Side-chain swaps in an antibody Fv against a Rieske domain-containing protein

The surface covered by this antibody Fv ran across several strands of its target, a Rieske domain-containing protein from the Terrabacteria group, and onto an adjoining loop and short helical stretches. The loop was rich in proline and glycine, while the strands carried a mixture of acidic and basic side chains. All structures and binding changes described here were predicted by computation, and none was measured.

Target sequence: MYMSVSRSTYRHRLSSEDVRKTRILITKDAWKLFPGPGERVALRIGARRFDAEIKSERCACVPPEHEHYHLICPALKGQSGFKNGALVVIAKDSDGGYRFVEERG

Starting Fv: VH: EVQLVQSGAEVKKPGESLKISCKGSGYISMFDAIGWVRQMPGKGLEWMGMIQPFFGTTRYSPSFQGQVTISADKSITTAYLQWSSLKASDTAMYYCARANFSGSQGALDPWGQGTLVTVSS VL: DIVMTQTPLSSPVTLGQPASISCRSSQSLLSSFGDTNLSWLQQRPGQPPRLLIYKASNRASGVPDRFSGSGAGTDFTLKISRVEAEDVGVYYCMQSLQKPNTFGGGTKVEIK

The predicted pose of the binder on its target:
Amino acid sequence: MYMSVSRSTYRHRLSSEDVRKTRILITKDAWKLFPGPGERVALRIGARRFDAEIKSERCACVPPEHEHYHLICPALKGQSGFKNGALVVIAKDSDGGYRFVEERG
Amino acid sequence: EVQLVQSGAEVKKPGESLKISCKGSGYISMFDAIGWVRQMPGKGLEWMGMIQPFFGTTRYSPSFQGQVTISADKSITTAYLQWSSLKASDTAMYYCARANFSGSQGALDPWGQGTLVTVSS
Amino acid sequence: DIVMTQTPLSSPVTLGQPASISCRSSQSLLSSFGDTNLSWLQQRPGQPPRLLIYKASNRASGVPDRFSGSGAGTDFTLKISRVEAEDVGVYYCMQSLQKPNTFGGGTKVEIK
């Protein structure tokens, strides 16, 4: 069980909504690891690189209003490690791109 | 409701420095960016660049990279556009606008009232 | 850079008649997330620009329903169903899919 040992990593347990909507919630403590909304980034899944985007939405569904911050990458759909309850790691590479890494249990 | 208020018109000589401001009032999301747009007399709109103050991220159009500096104060309520040495060709109207990433995916709304910069000898 | 091309450059219209403005992008504005990152701006004489339409077809708050946006991919249209005197001005399309964001060259709408 090994993962990138770096202060440039984000660990997240996928929810059913993450999987259903093919996105990864980025919690507030990790927002600064990623570029701001509207930025395009590369996400490496295995040996392949894919387009990803940071998206935020303002939500008033539960007062007070708050922001939801997501990493969006359609290529995650169907990946073996992209399922409800999986622990995933997003690691920032030295070139400014990101890697999707499944945590082995 | 968000409003953007810009600093007043400027009349300058070539070679002088200048820093103009764009102050937001009302709610501005920490994810929002402030963009700067140039409109030369009788011409269209040119995107100069933007800053996302919470992230400290600044992006420039290649045409303006190295020609101006975009910055914001630490309170994230005021953005700045500055020149170290003005040229006569910098004579234009300069607008700031909020890039809204919470719903409109980078559309510019609202806009400031504009700052007219006149550079002449 | 994504190039935005507007036509026509000038659109003189009779009051009460429709106007239609075209915008073409050099590449698709559909994001990988299903949004179309195209907006329309109105600039009345002597005023700052004002957002009319975002995400190709959504009217901004306070914009009359005579304004509508349509299109997808690389081809977009702004329509004014019945032009009023207050609609005189220059209209711009803008893409926000990638940086630098880019504007179309503008279309002047005027009453003949």

HC and LC mark the binder's heavy and light chains, and numbering is sequential along each chain. Each mutant was built on, and compared with, the baseline, meaning the best design up to that point.

Aspartate in place of HC Gly103 was predicted to leave the Fv about as able to bind as before. This CDR-H3 glycine had no persistent contact with the target, whereas the aspartate formed a salt bridge with target Arg58. The gain from pairing the charges may have been offset by the cost of desolvating them or of losing glycine's flexibility. The starting design remained the baseline.

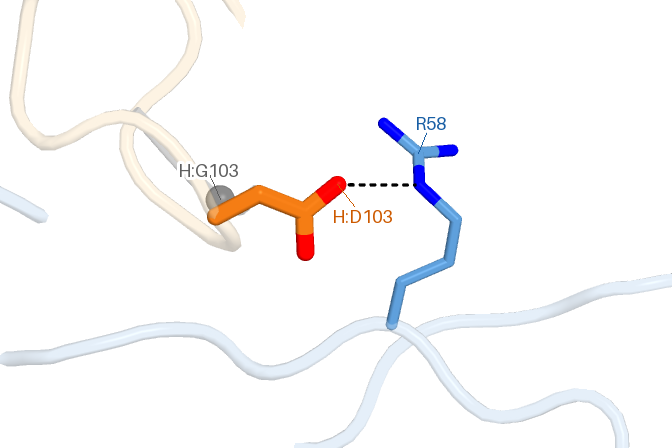
Aspartate in place of HC Gly103 beside target Arg58, with the old side chain gray, the new one orange and the target blue. In every panel, a dashed line is a polar contact in that particular model; a bond that most other predictions lack is treated as absent in the text.

Phenylalanine in place of HC Ser29, with proline in place of LC Leu97, seemed in the model to disfavor complex formation. The CDR-H1 serine had hydrogen-bonded to target Glu67, and the CDR-L3 leucine had only grazed target Arg40. The mutant could not be placed reliably on the target. Losing the hydroxyl or constraining CDR-L3 could each have been responsible, and neither swap was kept.

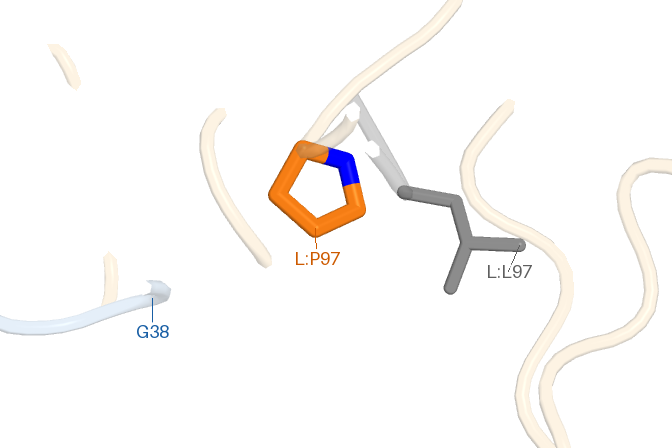
Proline in place of LC Leu97, shown with target Gly38.

For lysine in place of HC Phe55, the predicted change in binding was a decrease. This CDR-H2 ring had rested against target Trp31, Tyr69 and the loop from Pro35 to Pro37. The lysine mutant had no dependable bound structure, but a flexible, charged side chain was presumably a poor match for that largely nonpolar patch. Phenylalanine stayed.

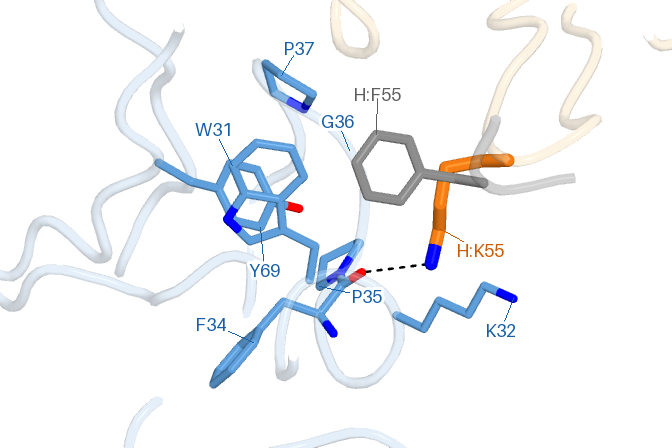
Lysine in place of HC Phe55, among target Trp31, Pro35, Gly36, Pro37 and Tyr69.

The mutant with tyrosine in place of HC Arg59 showed reduced binding in the prediction and was set aside. The arginine, also in CDR-H2, had formed a salt bridge with target Glu39. Where the tyrosine would sit was uncertain, but a neutral ring could not have preserved the charge pairing, which was the likeliest explanation.

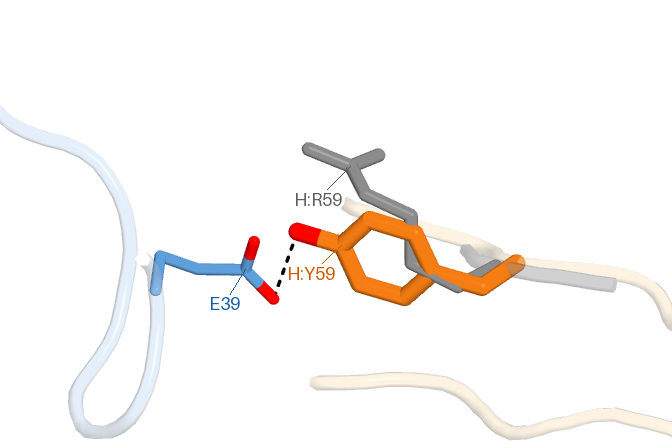
Tyrosine in place of HC Arg59, shown with target Glu39.

Asparagine in place of HC Phe101, together with methionine in place of LC Asp35, was expected to leave the Fv less able to bind. The CDR-H3 phenylalanine had covered target Pro37 and Gly38, while the CDR-L1 aspartate had paired with target Lys55. Nonpolar surface and a charge were thus removed together, and their costs could not be separated. No trustworthy complex emerged, and the baseline stood.

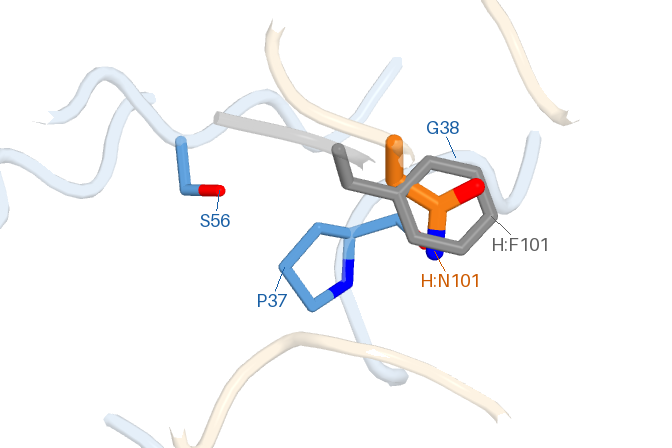
Asparagine in place of HC Phe101, with target Pro37, Gly38 and Ser56.

Relative to the baseline, proline in place of HC Met30 and tyrosine in place of LC Asn101 were computed to favor complex formation. In CDR-H1, the methionine had merely brushed target Trp31, whereas the proline packed against it. Neither residue at LC position 101, in CDR-L3, held a lasting contact with the target. Proline rings often sit well on aromatic faces and can stiffen a loop, which offered a plausible explanation, although neither swap was tested alone. Both entered the baseline.

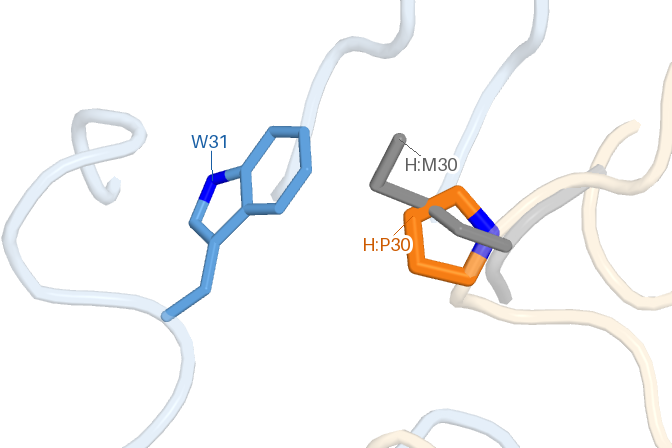
Proline in place of HC Met30, beside target Trp31.

With lysine in place of HC Gln52 and histidine in place of HC Phe55, the predicted change was a large drop in binding. The CDR-H2 glutamine had lain against target Gly36 and hydrogen-bonded to the backbone of Pro37, and the phenylalanine had covered the same loop and target Tyr69. The mutant's binding geometry was unresolved. Bringing both a charge and a more polar ring to this loop probably suited it badly, and the pair was discarded.

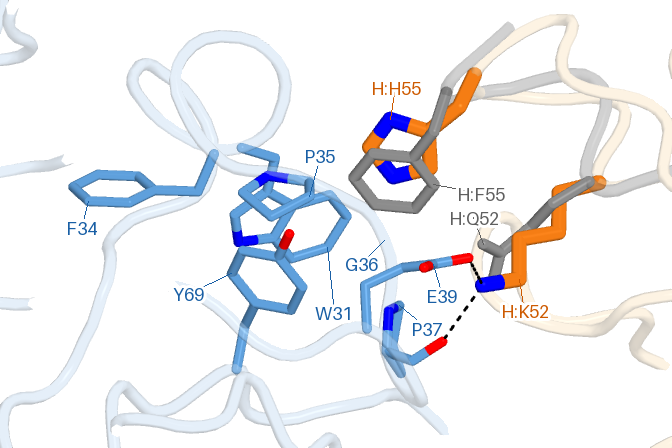
Lysine in place of HC Gln52 and histidine in place of HC Phe55, with target Trp31, Phe34 to Pro37, Glu39 and Tyr69.

The mutant with tyrosine in place of HC Gln52 and aspartate in place of HC Asn100 showed greatly improved predicted binding. The tyrosine kept the glutamine's contacts, extended its packing over target Pro37 and Glu39, and hydrogen-bonded to that glutamate. In CDR-H3, the aspartate formed a salt bridge with target Arg58, where the asparagine had lacked a steady partner. Elsewhere, HC Thr57 gained a hydrogen bond to the backbone of target Pro35 and HC Arg59 settled against target Glu39, while HC Phe101 lost a backbone hydrogen bond to target Ser56. A ring over the loop and an acid facing the arginine both made chemical sense, and both were carried forward.

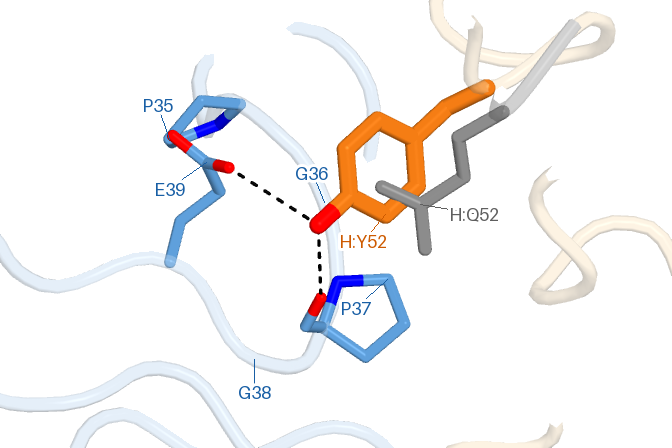
Tyrosine in place of HC Gln52, along target residues Pro35 to Glu39.

Histidine in place of HC Phe55, with asparagine in place of HC Asp100, was predicted to leave the Fv far less able to bind. In the baseline, the phenylalanine touched target Trp31, Phe34 to Pro37 and Tyr69, and the aspartate paired with target Arg58. The model gave no reliable arrangement for the mutant, which had probably been weakened at both places. Neither swap was retained.

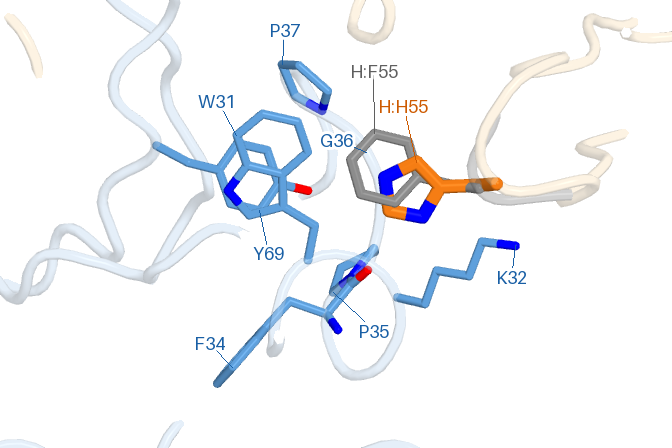
Histidine in place of HC Phe55, with target Trp31, Lys32, Phe34 to Pro37 and Tyr69.

Tryptophan in place of HC Phe55 appeared in the calculation to disfavor complex formation strongly. The indole kept most of the phenylalanine's packing and hydrogen-bonded to the backbone of target Trp31 and Phe34, while HC Thr57 lost its bond to the backbone of target Pro35. The larger ring may have disturbed the fit of CDR-H2, but the contacts did not explain so large a penalty. The baseline kept its phenylalanine.

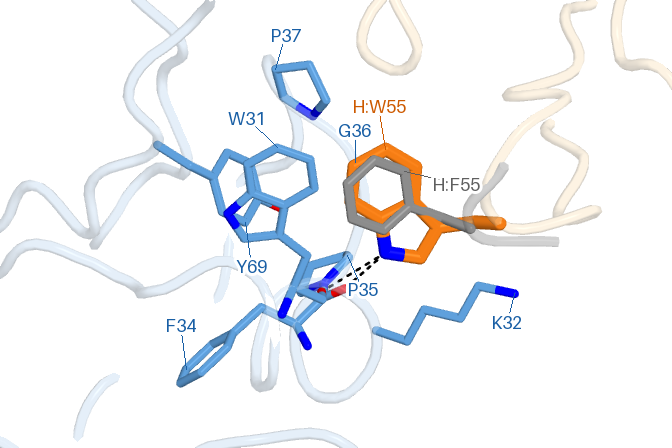
Tryptophan in place of HC Phe55, among target Trp31, Phe34, Pro35, Pro37 and Tyr69.

For lysine in place of HC Phe55 combined with arginine in place of HC Gln105, the computed change in binding was a steep decrease. The CDR-H3 glutamine had only a glancing contact with target Lys55, whereas the phenylalanine had been seated among target Trp31, Tyr69 and the proline-rich loop. The new contacts could not be assigned. Lysine alone had already been unfavorable on an earlier baseline, so the arginine's share was unclear, and both were dropped.

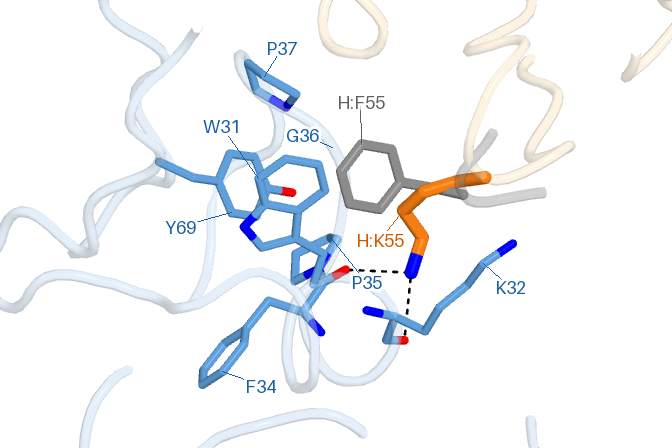
Lysine in place of HC Phe55, shown with target Trp31, Lys32, Phe34 to Pro37 and Tyr69.

The mutant carrying only asparagine in place of HC Asp100 showed reduced binding in the model. The salt bridge to target Arg58 disappeared, and HC Ser102 no longer packed against target Glu57. Since asparagine is nearly the same size as aspartate, this pointed to the charge as the useful feature, and aspartate stayed. The loss was milder than when histidine at HC position 55 had accompanied this swap, suggesting that the histidine carried its own cost.

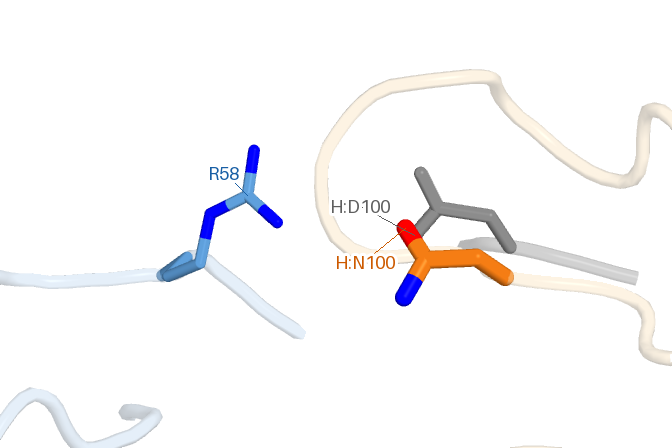
Asparagine in place of HC Asp100, shown with target Arg58.

Glutamate in place of HC Phe54 and arginine in place of LC Ser31 were expected to leave the Fv much less able to bind. The CDR-H2 phenylalanine had leaned on target Trp31 and Lys32, while the CDR-L1 serine had no stable contact. Although an acid might have paired with that lysine, no convincing complex was obtained. Lost aromatic packing was a likely cause, but the bulky arginine could also have interfered. The baseline was unchanged.

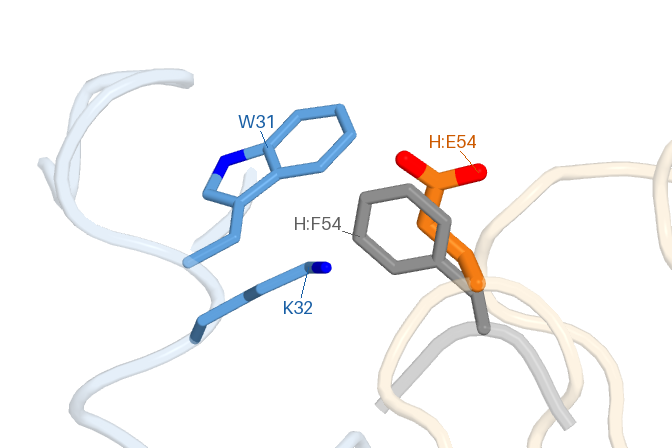
Glutamate in place of HC Phe54, with target Trp31 and Lys32.

Against the baseline, leucine in place of HC Phe31 and histidine in place of HC Phe55 were predicted to disfavor complex formation. In CDR-H1, leucine still met target Trp31, Pro37 and Tyr69 but no longer reached Ser56 or Glu67. Histidine hydrogen-bonded to target Tyr69 and the backbone of Trp31 and Phe34, yet its packing shrank to Pro35 and Gly36. HC Thr57 lost its bond to target Pro35, HC Arg59 lost its packing against target Glu39, and LC Phe33 traded target Lys55 for Ala52 and Pro74. The new hydrogen bonds apparently did not repay these losses, and neither swap was adopted.

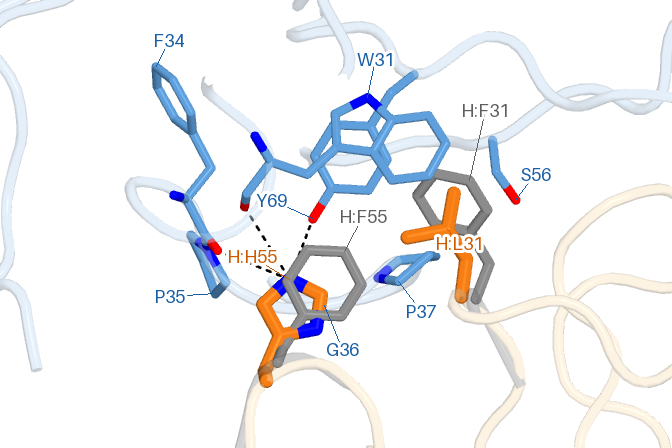
Leucine in place of HC Phe31 and histidine in place of HC Phe55, with target Trp31, Phe34 to Pro37, Ser56 and Tyr69.

With phenylalanine in place of HC Arg59 and isoleucine in place of LC Phe33, the modelled change was a sharp fall in binding. The arginine had both lain against target Glu39 and paired with its charge, and the CDR-L1 ring had spanned target Glu53, Lys55 and Ile72. The mutant's position on the target was ill defined. The result agreed with the earlier loss on replacing this arginine, though the smaller, branched isoleucine may have added to it. Both swaps were left behind.

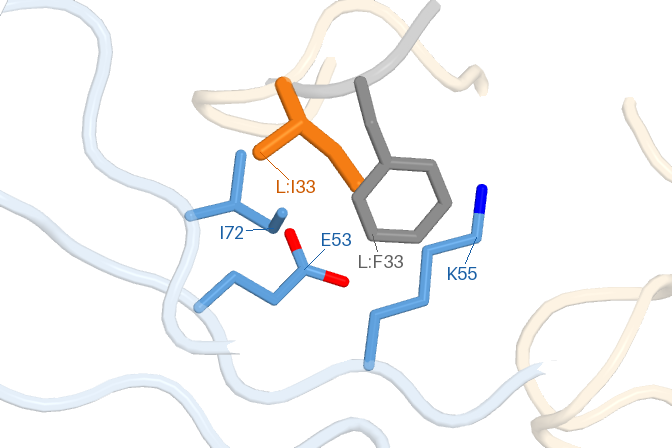
Isoleucine in place of LC Phe33, with target Glu53, Lys55 and Ile72.

Aspartate in place of HC Gly103, made on the current baseline, showed weaker predicted binding. The glycine now lightly touched target Arg58, and the aspartate again formed a salt bridge there. This swap had been neutral in the starting design, but HC Asp100 had since engaged the same arginine. A second acid may therefore have added little attraction while repelling the first, and glycine was retained.

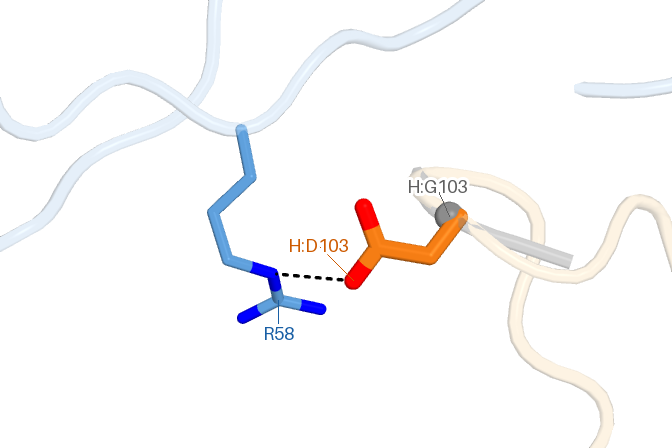
Aspartate in place of HC Gly103, beside target Arg58.

Tyrosine in place of HC Gly103 was predicted to leave the Fv less able to bind. The glycine's faint contact with target Arg58 was lost, and the ring found no consistent partner on the target. Since neither an acid nor an aromatic had helped here, the loop may have benefited from glycine's small size or backbone freedom. The baseline stayed as it was.

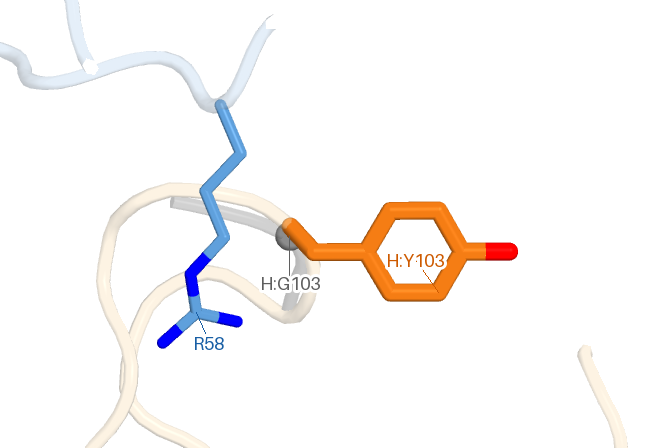
Tyrosine in place of HC Gly103, shown with target Arg58.

Threonine in place of LC Ser31 seemed in the model to favor complex formation. The serine had made no regular contact, and the threonine only just reached target Glu53. However, its neighbor LC Ser32 gained a backbone hydrogen bond to that glutamate, while LC Asp35 lost its salt bridge with target Lys55. The branched side chain may have acted indirectly by adjusting how CDR-L1 lay on the strand. The swap was kept.

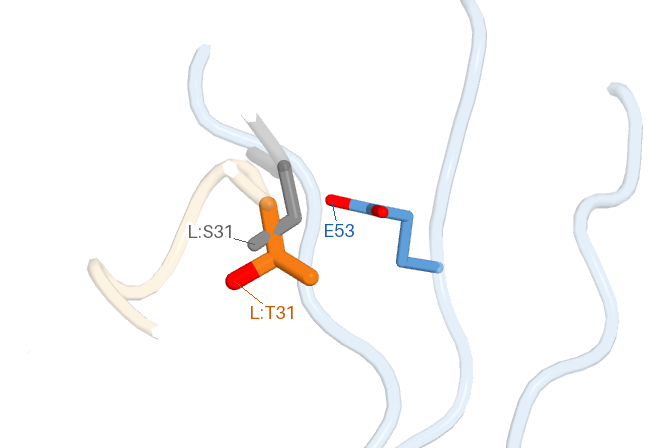
Threonine in place of LC Ser31, beside target Glu53.

The best design overall therefore carried HC Pro30, HC Tyr52, HC Asp100, LC Thr31 and LC Tyr101. It was predicted to bind far better than the starting Fv, and its interface was modelled with confidence.

Final Fv: VH: EVQLVQSGAEVKKPGESLKISCKGSGYISPFDAIGWVRQMPGKGLEWMGMIYPFFGTTRYSPSFQGQVTISADKSITTAYLQWSSLKASDTAMYYCARADFSGSQGALDPWGQGTLVTVSS VL: DIVMTQTPLSSPVTLGQPASISCRSSQSLLTSFGDTNLSWLQQRPGQPPRLLIYKASNRASGVPDRFSGSGAGTDFTLKISRVEAEDVGVYYCMQSLQKPYTFGGGTKVEIK

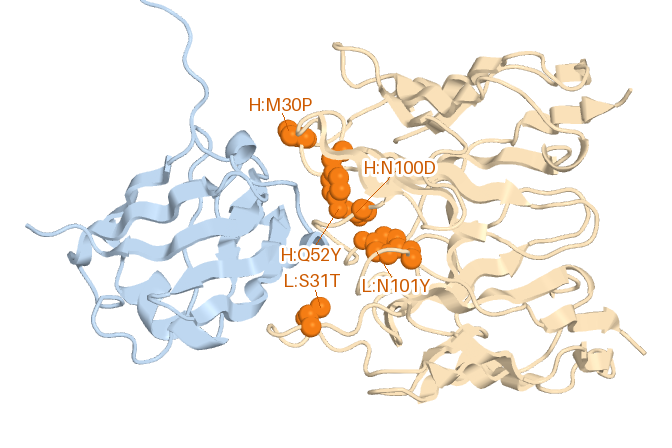
The whole final complex, with the target pale blue, the binder pale orange and the side chains that differ from the start as orange spheres.

Taken together, the predictions favored a cluster of rings over target Trp31, Tyr69 and the loop from Phe34 to Pro37, supplied by HC Phe31, Tyr52, Phe54, Phe55 and Phe101, with HC Pro30 alongside. The evidence was firmest at HC position 55, where phenylalanine outperformed lysine and tryptophan as single swaps and every histidine-containing mutant fared worse. The other ring positions were changed only in pairs, so their individual preferences were less certain.

Around that cluster, the predictions favored complementary charges, above all an acid at HC position 100 for target Arg58 and arginine at HC position 59 for target Glu39. In the final model, LC Lys99 also paired with that glutamate, and the small hydroxyls of HC Ser29 and Ser102 met target Glu67. In CDR-L1, threonine was preferred to serine at LC position 31, with LC Ser32 bonding to target Glu53 and LC Phe33 lying across the strands. The predictions argued against putting charged or more polar side chains where the phenylalanines sat, enlarging HC Phe55, removing the charges at HC positions 59 and 100, or adding bulk or a second acid at HC Gly103.